Mutating a minibinder against a probable glycine cleavage system H protein

The target is a probable glycine cleavage system H protein, with this sequence: MGGQVIEVEVAGVRFLLRKDLRYTESDEWARLEDGVATVGITDFAQKELKDIVGVELPEKGRKVKKGEAVATVESIKATADIYAPLSGEIVDVNEKLLDQPELINDDPYGEGWIFKIKVEDPGEFESLLTPEQYVESVRKRKE

The starting design is an 82-residue minibinder: SLTREELIEEFRRGMEALIESMTDDEELKAFLYFSLAQAVARLKRKPDLTREQLIKKIKQGVPIMKRKRDVYRKQRAAAAAQ

Folding the sequences together gives this model.
Amino acid sequence: MGGQVIEVEVAGVRFLLRKDLRYTESDEWARLEDGVATVGITDFAQKELKDIVGVELPEKGRKVKKGEAVATVESIKATADIYAPLSGEIVDVNEKLLDQPELINDDPYGEGWIFKIKVEDPGEFESLLTPEQYVESVRKRKE
Amino acid sequence: SLTREELIEEFRRGMEALIESMTDDEELKAFLYFSLAQAVARLKRKPDLTREQLIKKIKQGVPIMKRKRDVYRKQRAAAAAQ
Repeated sequence: MGGQVIEVEVAGVRFLLRKDLRYTESDEWARLEDGVATVGITDFAQKELKDIVGVELPEKGRKVKKGEAVATVESIKATADIYAPLSGEIVDVNEKLLDQPELINDDPYGEGWIFKIKVEDPGEFESLLTPEQYVESVRKRKE
Repeated sequence: SLTREELIEEFRRGMEALIESMTDDEELKAFLYFSLAQAVARLKRKPDLTREQLIKKIKQGVPIMKRKRDVYRKQRAAAAAQ
């Protein structure tokens, strides 16, 4: 299920990416399968947030627009909004995170997924950042 | 039924009692009280939450506070090992 993994280091932070994902400038990842996008936060984001202690999940059936705040992650360090990478309808949420929010730290690209969107416009997925573009996005913020 | 403000105050008092029950460590209590003040402030800044949404967030407070205690202790143990 995973794609090829790359490891990068930017400004002293070492983090992983998966080549089969697309990314946002606000540190979300998306995997599109059969019109449904699985969404979470990146390995970079979870390392910056430190230990995740709680998650606020969206309601299933909610219609969202790209860039809309959909979920919230609370860490020991901060509370961060999680934005929809794509427009569509929330069709699933990872309720396991209510009891095990640390899955976001331990497996951000796998069991740490947060919600799924039935995608309204597949063209929006093609406009998301590639892994290489995401690395550059991180580099610009850390400069 | 309780008003929004009364629910938030009940949350604050319940969490204070929880903090006192979890530890006698004054530094840990200070951290947890600071964290609680921030959580209360966040709830107050979300006036558009429905009653159901507010209650749902409040119920999450106990496990979150316990996790913050556990993370704090882990970090202190790691620092002591250096």

All structures and outcomes here come from comparing computed models of the complex, and none is measured.

The first mutant is R67→M + K68→N, and its predicted binding is far weaker than that of the starting design, which remains the baseline. Both positions sit on the binder's third helix. R67 hydrogen-bonds to the backbone of target V53, L98 and D99 and rests against V53 and P101, while K68 lies across target V53 and I76 and forms a salt bridge with E74. The mutations remove both positive charges, and the model can no longer place the binder reliably.

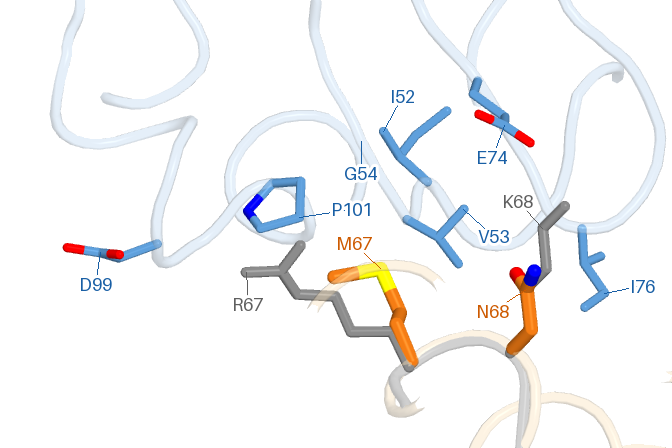
R67→M + K68→N laid onto the baseline pose, with old side chains in gray, new ones in orange, and target residues including V53, E74 and D99 in blue. Here and below, any dashes link polar atoms that lie close in one sampled model; the text goes by what most predictions agree on, which may be fewer bonds.

With R42→W + Q60→F, computed binding goes down. R42, on the binder's second helix, forms a salt bridge with target E74 and touches T79. Tryptophan keeps the T79 contact but cannot supply the charge. On the third helix, Q60 only grazes target V55 and L98, and phenylalanine finds no lasting partner. A new salt bridge between binder K46 and target D81 apparently does not make up the difference.

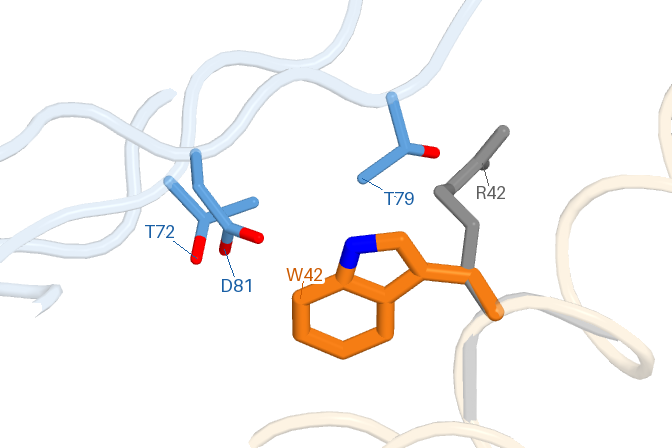
R42→W beside target T72, T79 and D81, with the old binder laid onto the new pose.

K56→R + K68→R, two charge-preserving swaps on the third helix, gives lower predicted affinity. Position 56 keeps its salt bridge to target E59. R68 still pairs with target E74 and touches V53 and I76, and it adds a hydrogen bond to the S75 backbone. It no longer packs against E74, however, and binder R67 loses its bond to the backbone of target D99. These small changes do not clearly explain the drop.

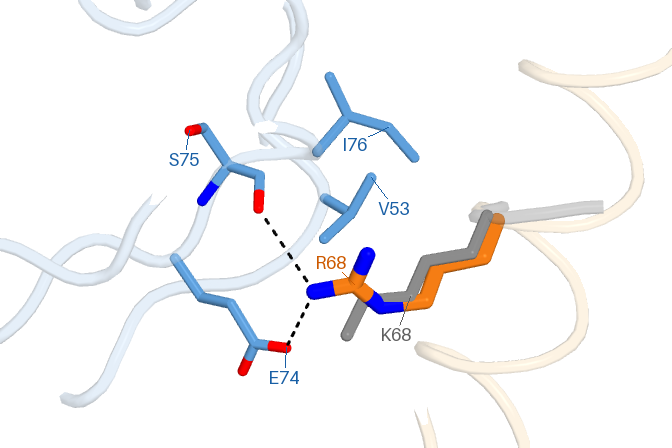
K68→R among target V53, E74, S75 and I76.

F31→L + K46→R is predicted to stabilize the complex. On the second helix, leucine leans on target I76 as phenylalanine did. In the binder's loop, position 46 switches its salt bridge from target E56 to E59, though this brings it near the positive charge of target R62.

The neighbors adjust too. Binder R42 picks up target E56, binder K57 reaches E59, and binder S35 hydrogen-bonds to E74. This wider polar network plausibly outweighs the contacts that binder I64 and R67 lose with target V53 and D99, respectively. Neither mutation can take the credit alone, and both enter the baseline.

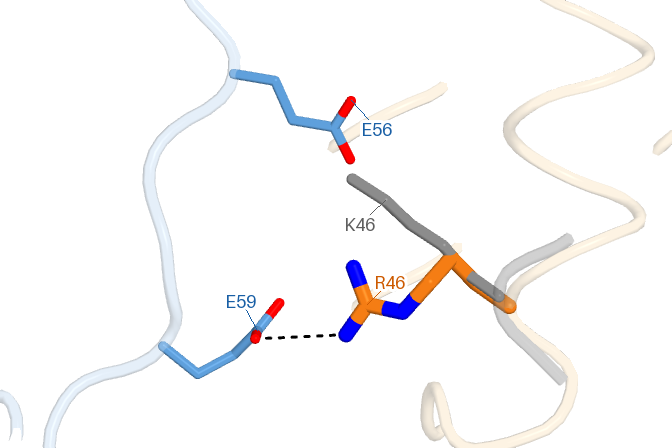
K46→R near target E56 and E59, with the old binder laid onto the new pose.

Computed binding falls sharply with R42→P + L49→I. Binder R42 now bridges two target acids, E56 and E74, and proline reaches neither. Proline also lacks the backbone NH that helps hold a helix together, so it may disturb the second helix, where S35 loses its bond to target E74. The loop mutation at position 49 gives up only a glancing contact with target E59, making position 42 the likelier cause.

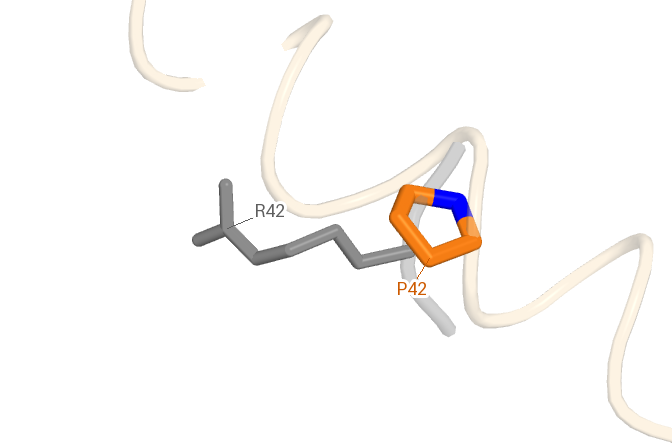
R42→P, with the old binder laid onto the new pose and no target residue close enough to draw.

For Q60→M + R67→K, predicted affinity is much lower. Binder Q60 has little contact to lose, whereas R67 bonds to the backbone of target V53 and L98. Lysine keeps the charge but lacks arginine's flat, branched guanidinium group, which can donate hydrogen bonds to well-separated carbonyls. That geometry may be what the site needs, although the mutant has no dependable pose in which to check.

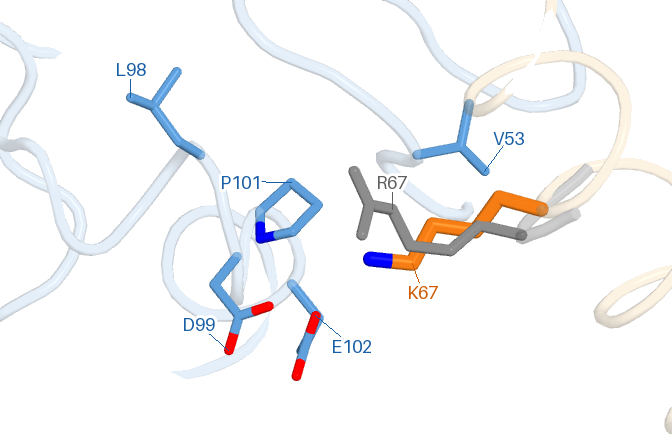
R67→K with target V53, L98, D99, P101 and E102.

K57→Y + V71→E is expected to hurt a great deal. In the baseline's third helix, K57 pairs with target E56 and E59, and V71 nestles against target D51, V53 and I76. One mutation takes a positive charge away from acidic partners, and the other puts a negative charge beside an aspartate. Either could be costly, but the binder's placement becomes too uncertain to tell.

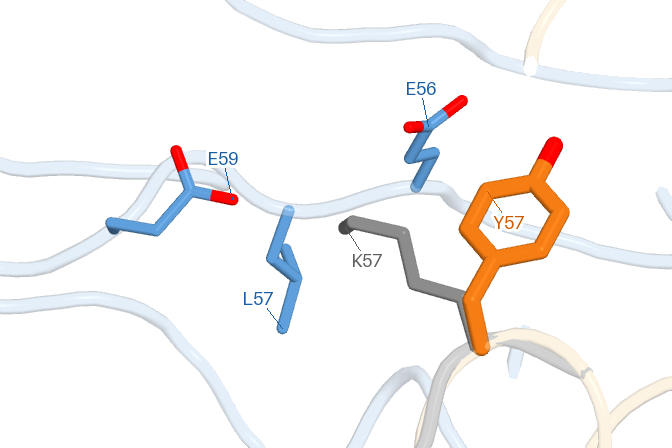
K57→Y laid onto the baseline pose, near target E56, L57 and E59.

Predicted binding is far weaker for L31→I + R67→A. Alanine still touches target V53, but it cannot reach P101 or replace arginine's hydrogen bonds to the V53 and L98 backbone. Isoleucine at binder position 31 only brushes target I76 and K77, where leucine sat against I76, and binder V71 slips away from target D51. Given the earlier mutants at position 67, the missing arginine is the main suspect.

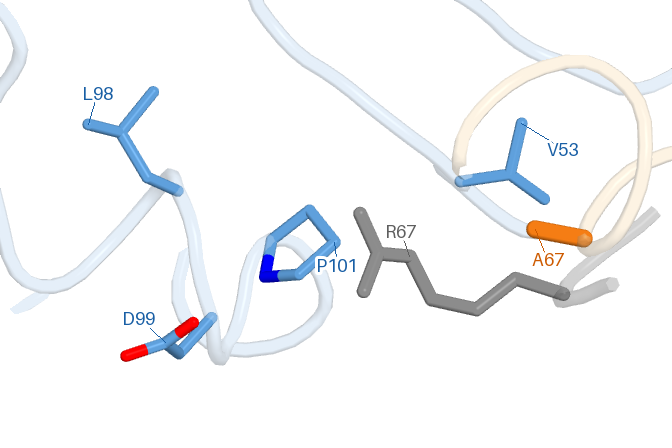
R67→A with target V53, L98, D99 and P101.

R42→H + Q75→L is predicted to destabilize the complex severely. Histidine, shorter than arginine and usually neutral, gives up the salt bridges to target E56 and E74, instead touching T79 and hydrogen-bonding to D81. On the third helix, position 75 loses its faint contact with target D51 and I76. The whole binder shifts, its R46 pairing with target D81 while its S35 and K57 let go of E74 and E59. The new contacts seem a poor substitute for the old network.

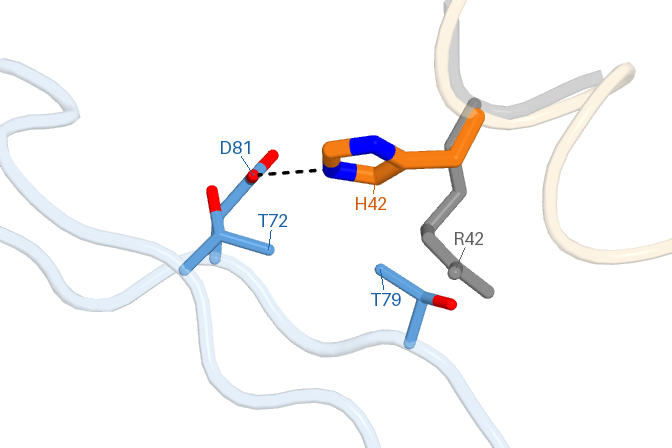
R42→H near target T72, T79 and D81, with the old binder laid onto the new pose.

With S35→R + K68→L, computed binding goes up. Leucine keeps lysine's packing against target V53 and I76, a good chemical match for those nonpolar side chains, but drops the salt bridge to E74. Binder R35 takes over that bridge from the second helix, where serine offered only a hydrogen bond. It also bonds to the backbone of target S75 and I76 and lies against A78.

Nearby, binder Q38 gains a hydrogen bond to target T79, and binder I64 meets E74. The mutations appear to divide the work, one handling the charge and the other the hydrophobic patch, though their separate effects are unknown. Both join the baseline.

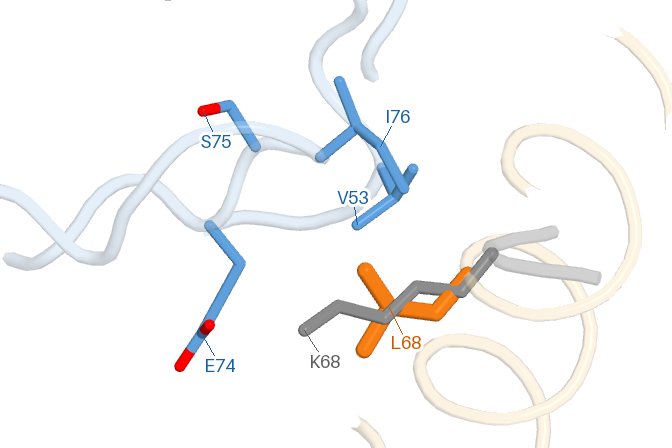
K68→L among target V53, E74, S75 and I76.

K57→Y + V71→E comes up again on this new baseline, and predicted affinity is again much lower. Here binder K57 has a salt bridge to target E59 and a hydrogen bond to the L57 backbone, while binder V71 still sits on target D51, V53 and I76. Even with R35 and L68 present, the model finds no convincing placement, so the two mutations remain hard to separate.

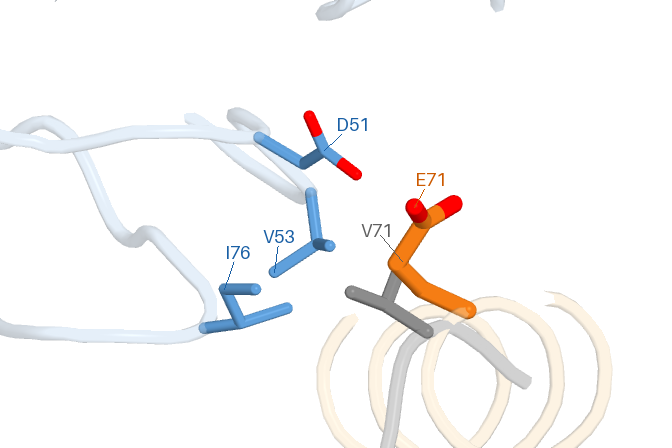
V71→E beside target D51, V53 and I76.

V71→E + A78→E sends computed binding steeply down. Binder A78, farther along the third helix, has no regular contact with the target, so only V71 has packing to lose. Adding two negative charges against an acidic target could cause repulsion, but the modelled pose is too unreliable to confirm that.

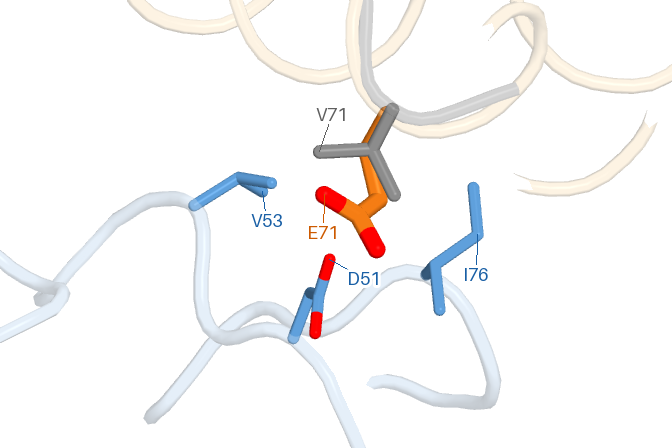
V71→E laid onto the baseline pose, next to target D51, V53 and I76.

K59→E + V71→E leaves predicted binding about the same, and the baseline stays. Binder position 59 makes no sustained contact before or after. E71 keeps valine's packing on target D51, V53 and I76 despite sharing D51's charge. Other contacts appear, including binder L31 against target I76 and a hydrogen bond from binder Q60 to the target L57 backbone.

Glutamate at position 71 can therefore be tolerated, and its effect seems to depend on the accompanying mutation. Net charge cannot explain the earlier losses by itself, since this mutant is more negative than the previous one.

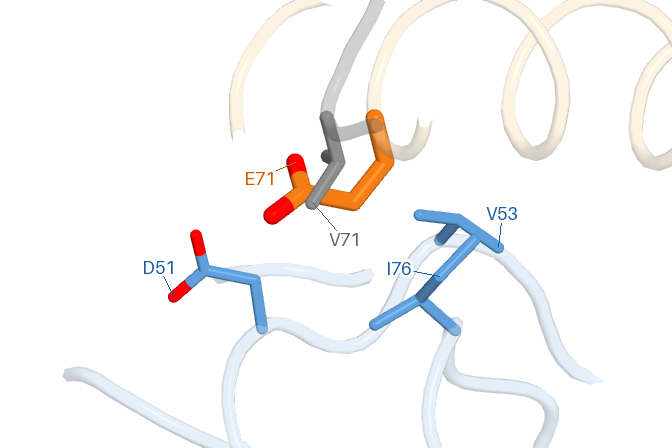
V71→E with target D51, V53 and I76 around it.

R35→I + R67→F is predicted to destabilize the complex greatly. Both binder arginines donate hydrogen bonds to the target backbone, R35 at S75 and I76, and R67 at V53, L98 and D99. R35 also pairs with target E74. Isoleucine and phenylalanine offer bulk but no side-chain donors or charge, which probably explains why the model cannot settle on a binding arrangement.

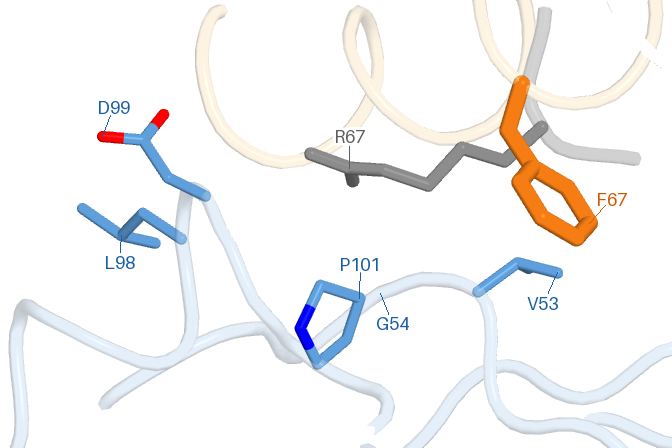
R67→F laid onto the baseline pose, near target V53, G54, L98, D99 and P101.

Predicted affinity is essentially unchanged by F11→Y + A78→E, and neither mutation is kept. Binder position 11, on the first helix, and position 78 form no persistent target contact with either their old or new side chains. A78→E, like V71→E, is thus tolerated in one pairing, and the contacts do not explain why the two fare so badly together.

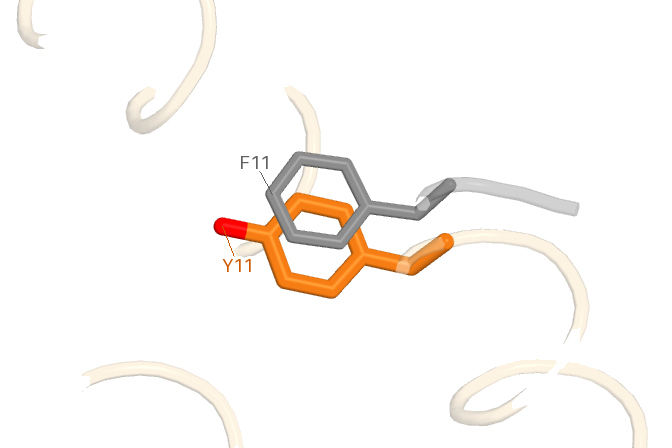
F11→Y, with no target residue near enough to be drawn.

R67→M + V71→R makes predicted binding far weaker. Methionine is long and flexible, but its side chain cannot make R67's hydrogen bonds to the target backbone. Arginine at binder position 71 could in principle pair with target D51, though it is much larger than the valine that fits against V53 and I76. No trustworthy pose emerges, and the loss matches the other mutants lacking R67.

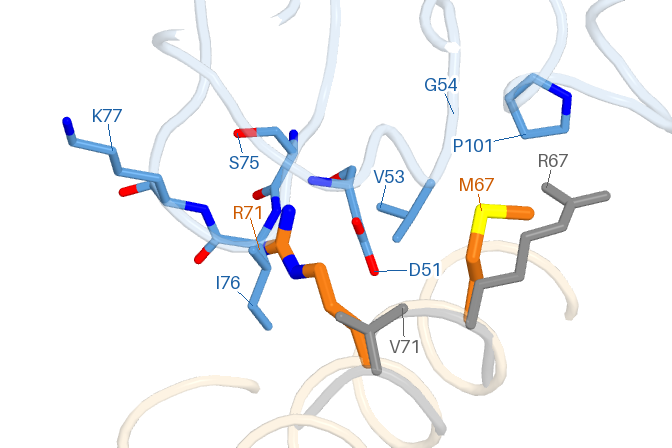
R67→M + V71→R laid onto the baseline pose, with target residues including D51, V53, I76 and P101.

Computed binding drops a long way with R42→L + K56→E. Binder R42 bridges target E56 and E74 and rests on T72, whereas leucine merely skims T79. Binder K56 pairs with target E95 in this baseline, and reversing its charge ends that contact. The losses spread, with binder Q38, R46 and K57 giving up their bonds to target T79, E59 and L57, respectively. This suggests that the polar contacts support one another.

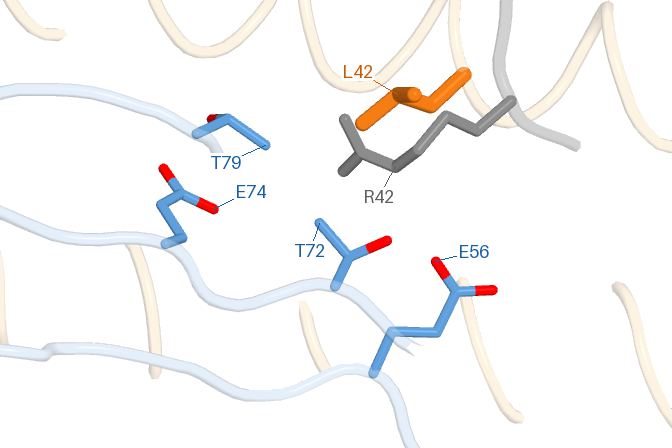
R42→L near target E56, T72, E74 and T79.

R35→T + K74→I is expected to hurt. Binder position 74, on the third helix, does not engage the target consistently as either residue, so the loss probably comes from position 35. Threonine touches target E74 but cannot form a salt bridge with it, and the bonds to the target S75 and I76 backbone disappear. With leucine at binder position 68, the lysine that once paired with E74 is no longer there to compensate.

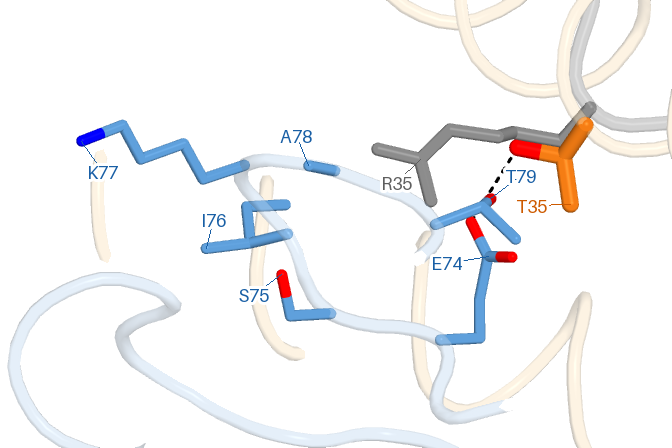
R35→T beside the target stretch from E74 to T79.

The best design carries F31→L + S35→R + K46→R + K68→L. Its predicted binding is far stronger than the starting design's, and its interface is modelled with confidence.

Its sequence is: SLTREELIEEFRRGMEALIESMTDDEELKALLYFRLAQAVARLKRRPDLTREQLIKKIKQGVPIMKRLRDVYRKQRAAAAAQ

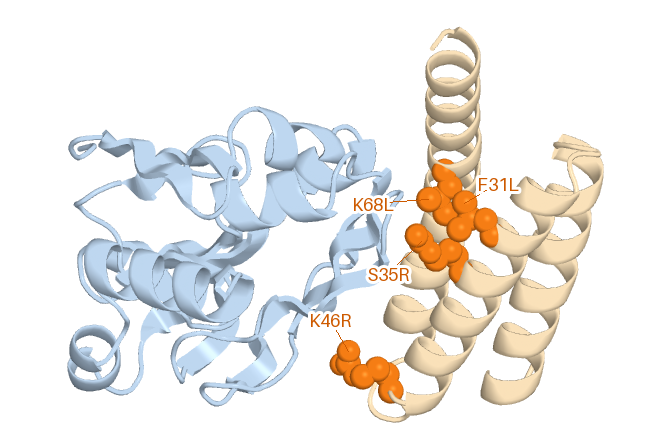
The final complex, with the target in pale blue, the binder in pale orange, and side chains that differ from the start as orange spheres.

The predictions favor a binder that meets this target's acidic side chains and exposed backbone with long, positive residues. Three binder arginines appear to carry the interface: R35 at target E74 and the S75 and I76 backbone, R42 between target E56 and E74, and R67 at the backbone of target V53, L98 and D99. Every mutant replacing one of them has weaker predicted binding, although each also carries a second mutation. Around them, binder R46 and K57 pair with target E59, and binder K56 with E95.

The nonpolar patch at target V53 and I76 suits leucine at binder position 68, with R35 looking after E74, and valine at position 71. Binder I64 extends that packing onto target G54 and E74. The predictions argue against trading the key arginines for short, hydrophobic or aromatic residues, putting proline in the second helix, or assuming that lysine and arginine are interchangeable. A charge at binder position 71 is risky, though sometimes tolerated, and mutations away from the interface show no computed benefit.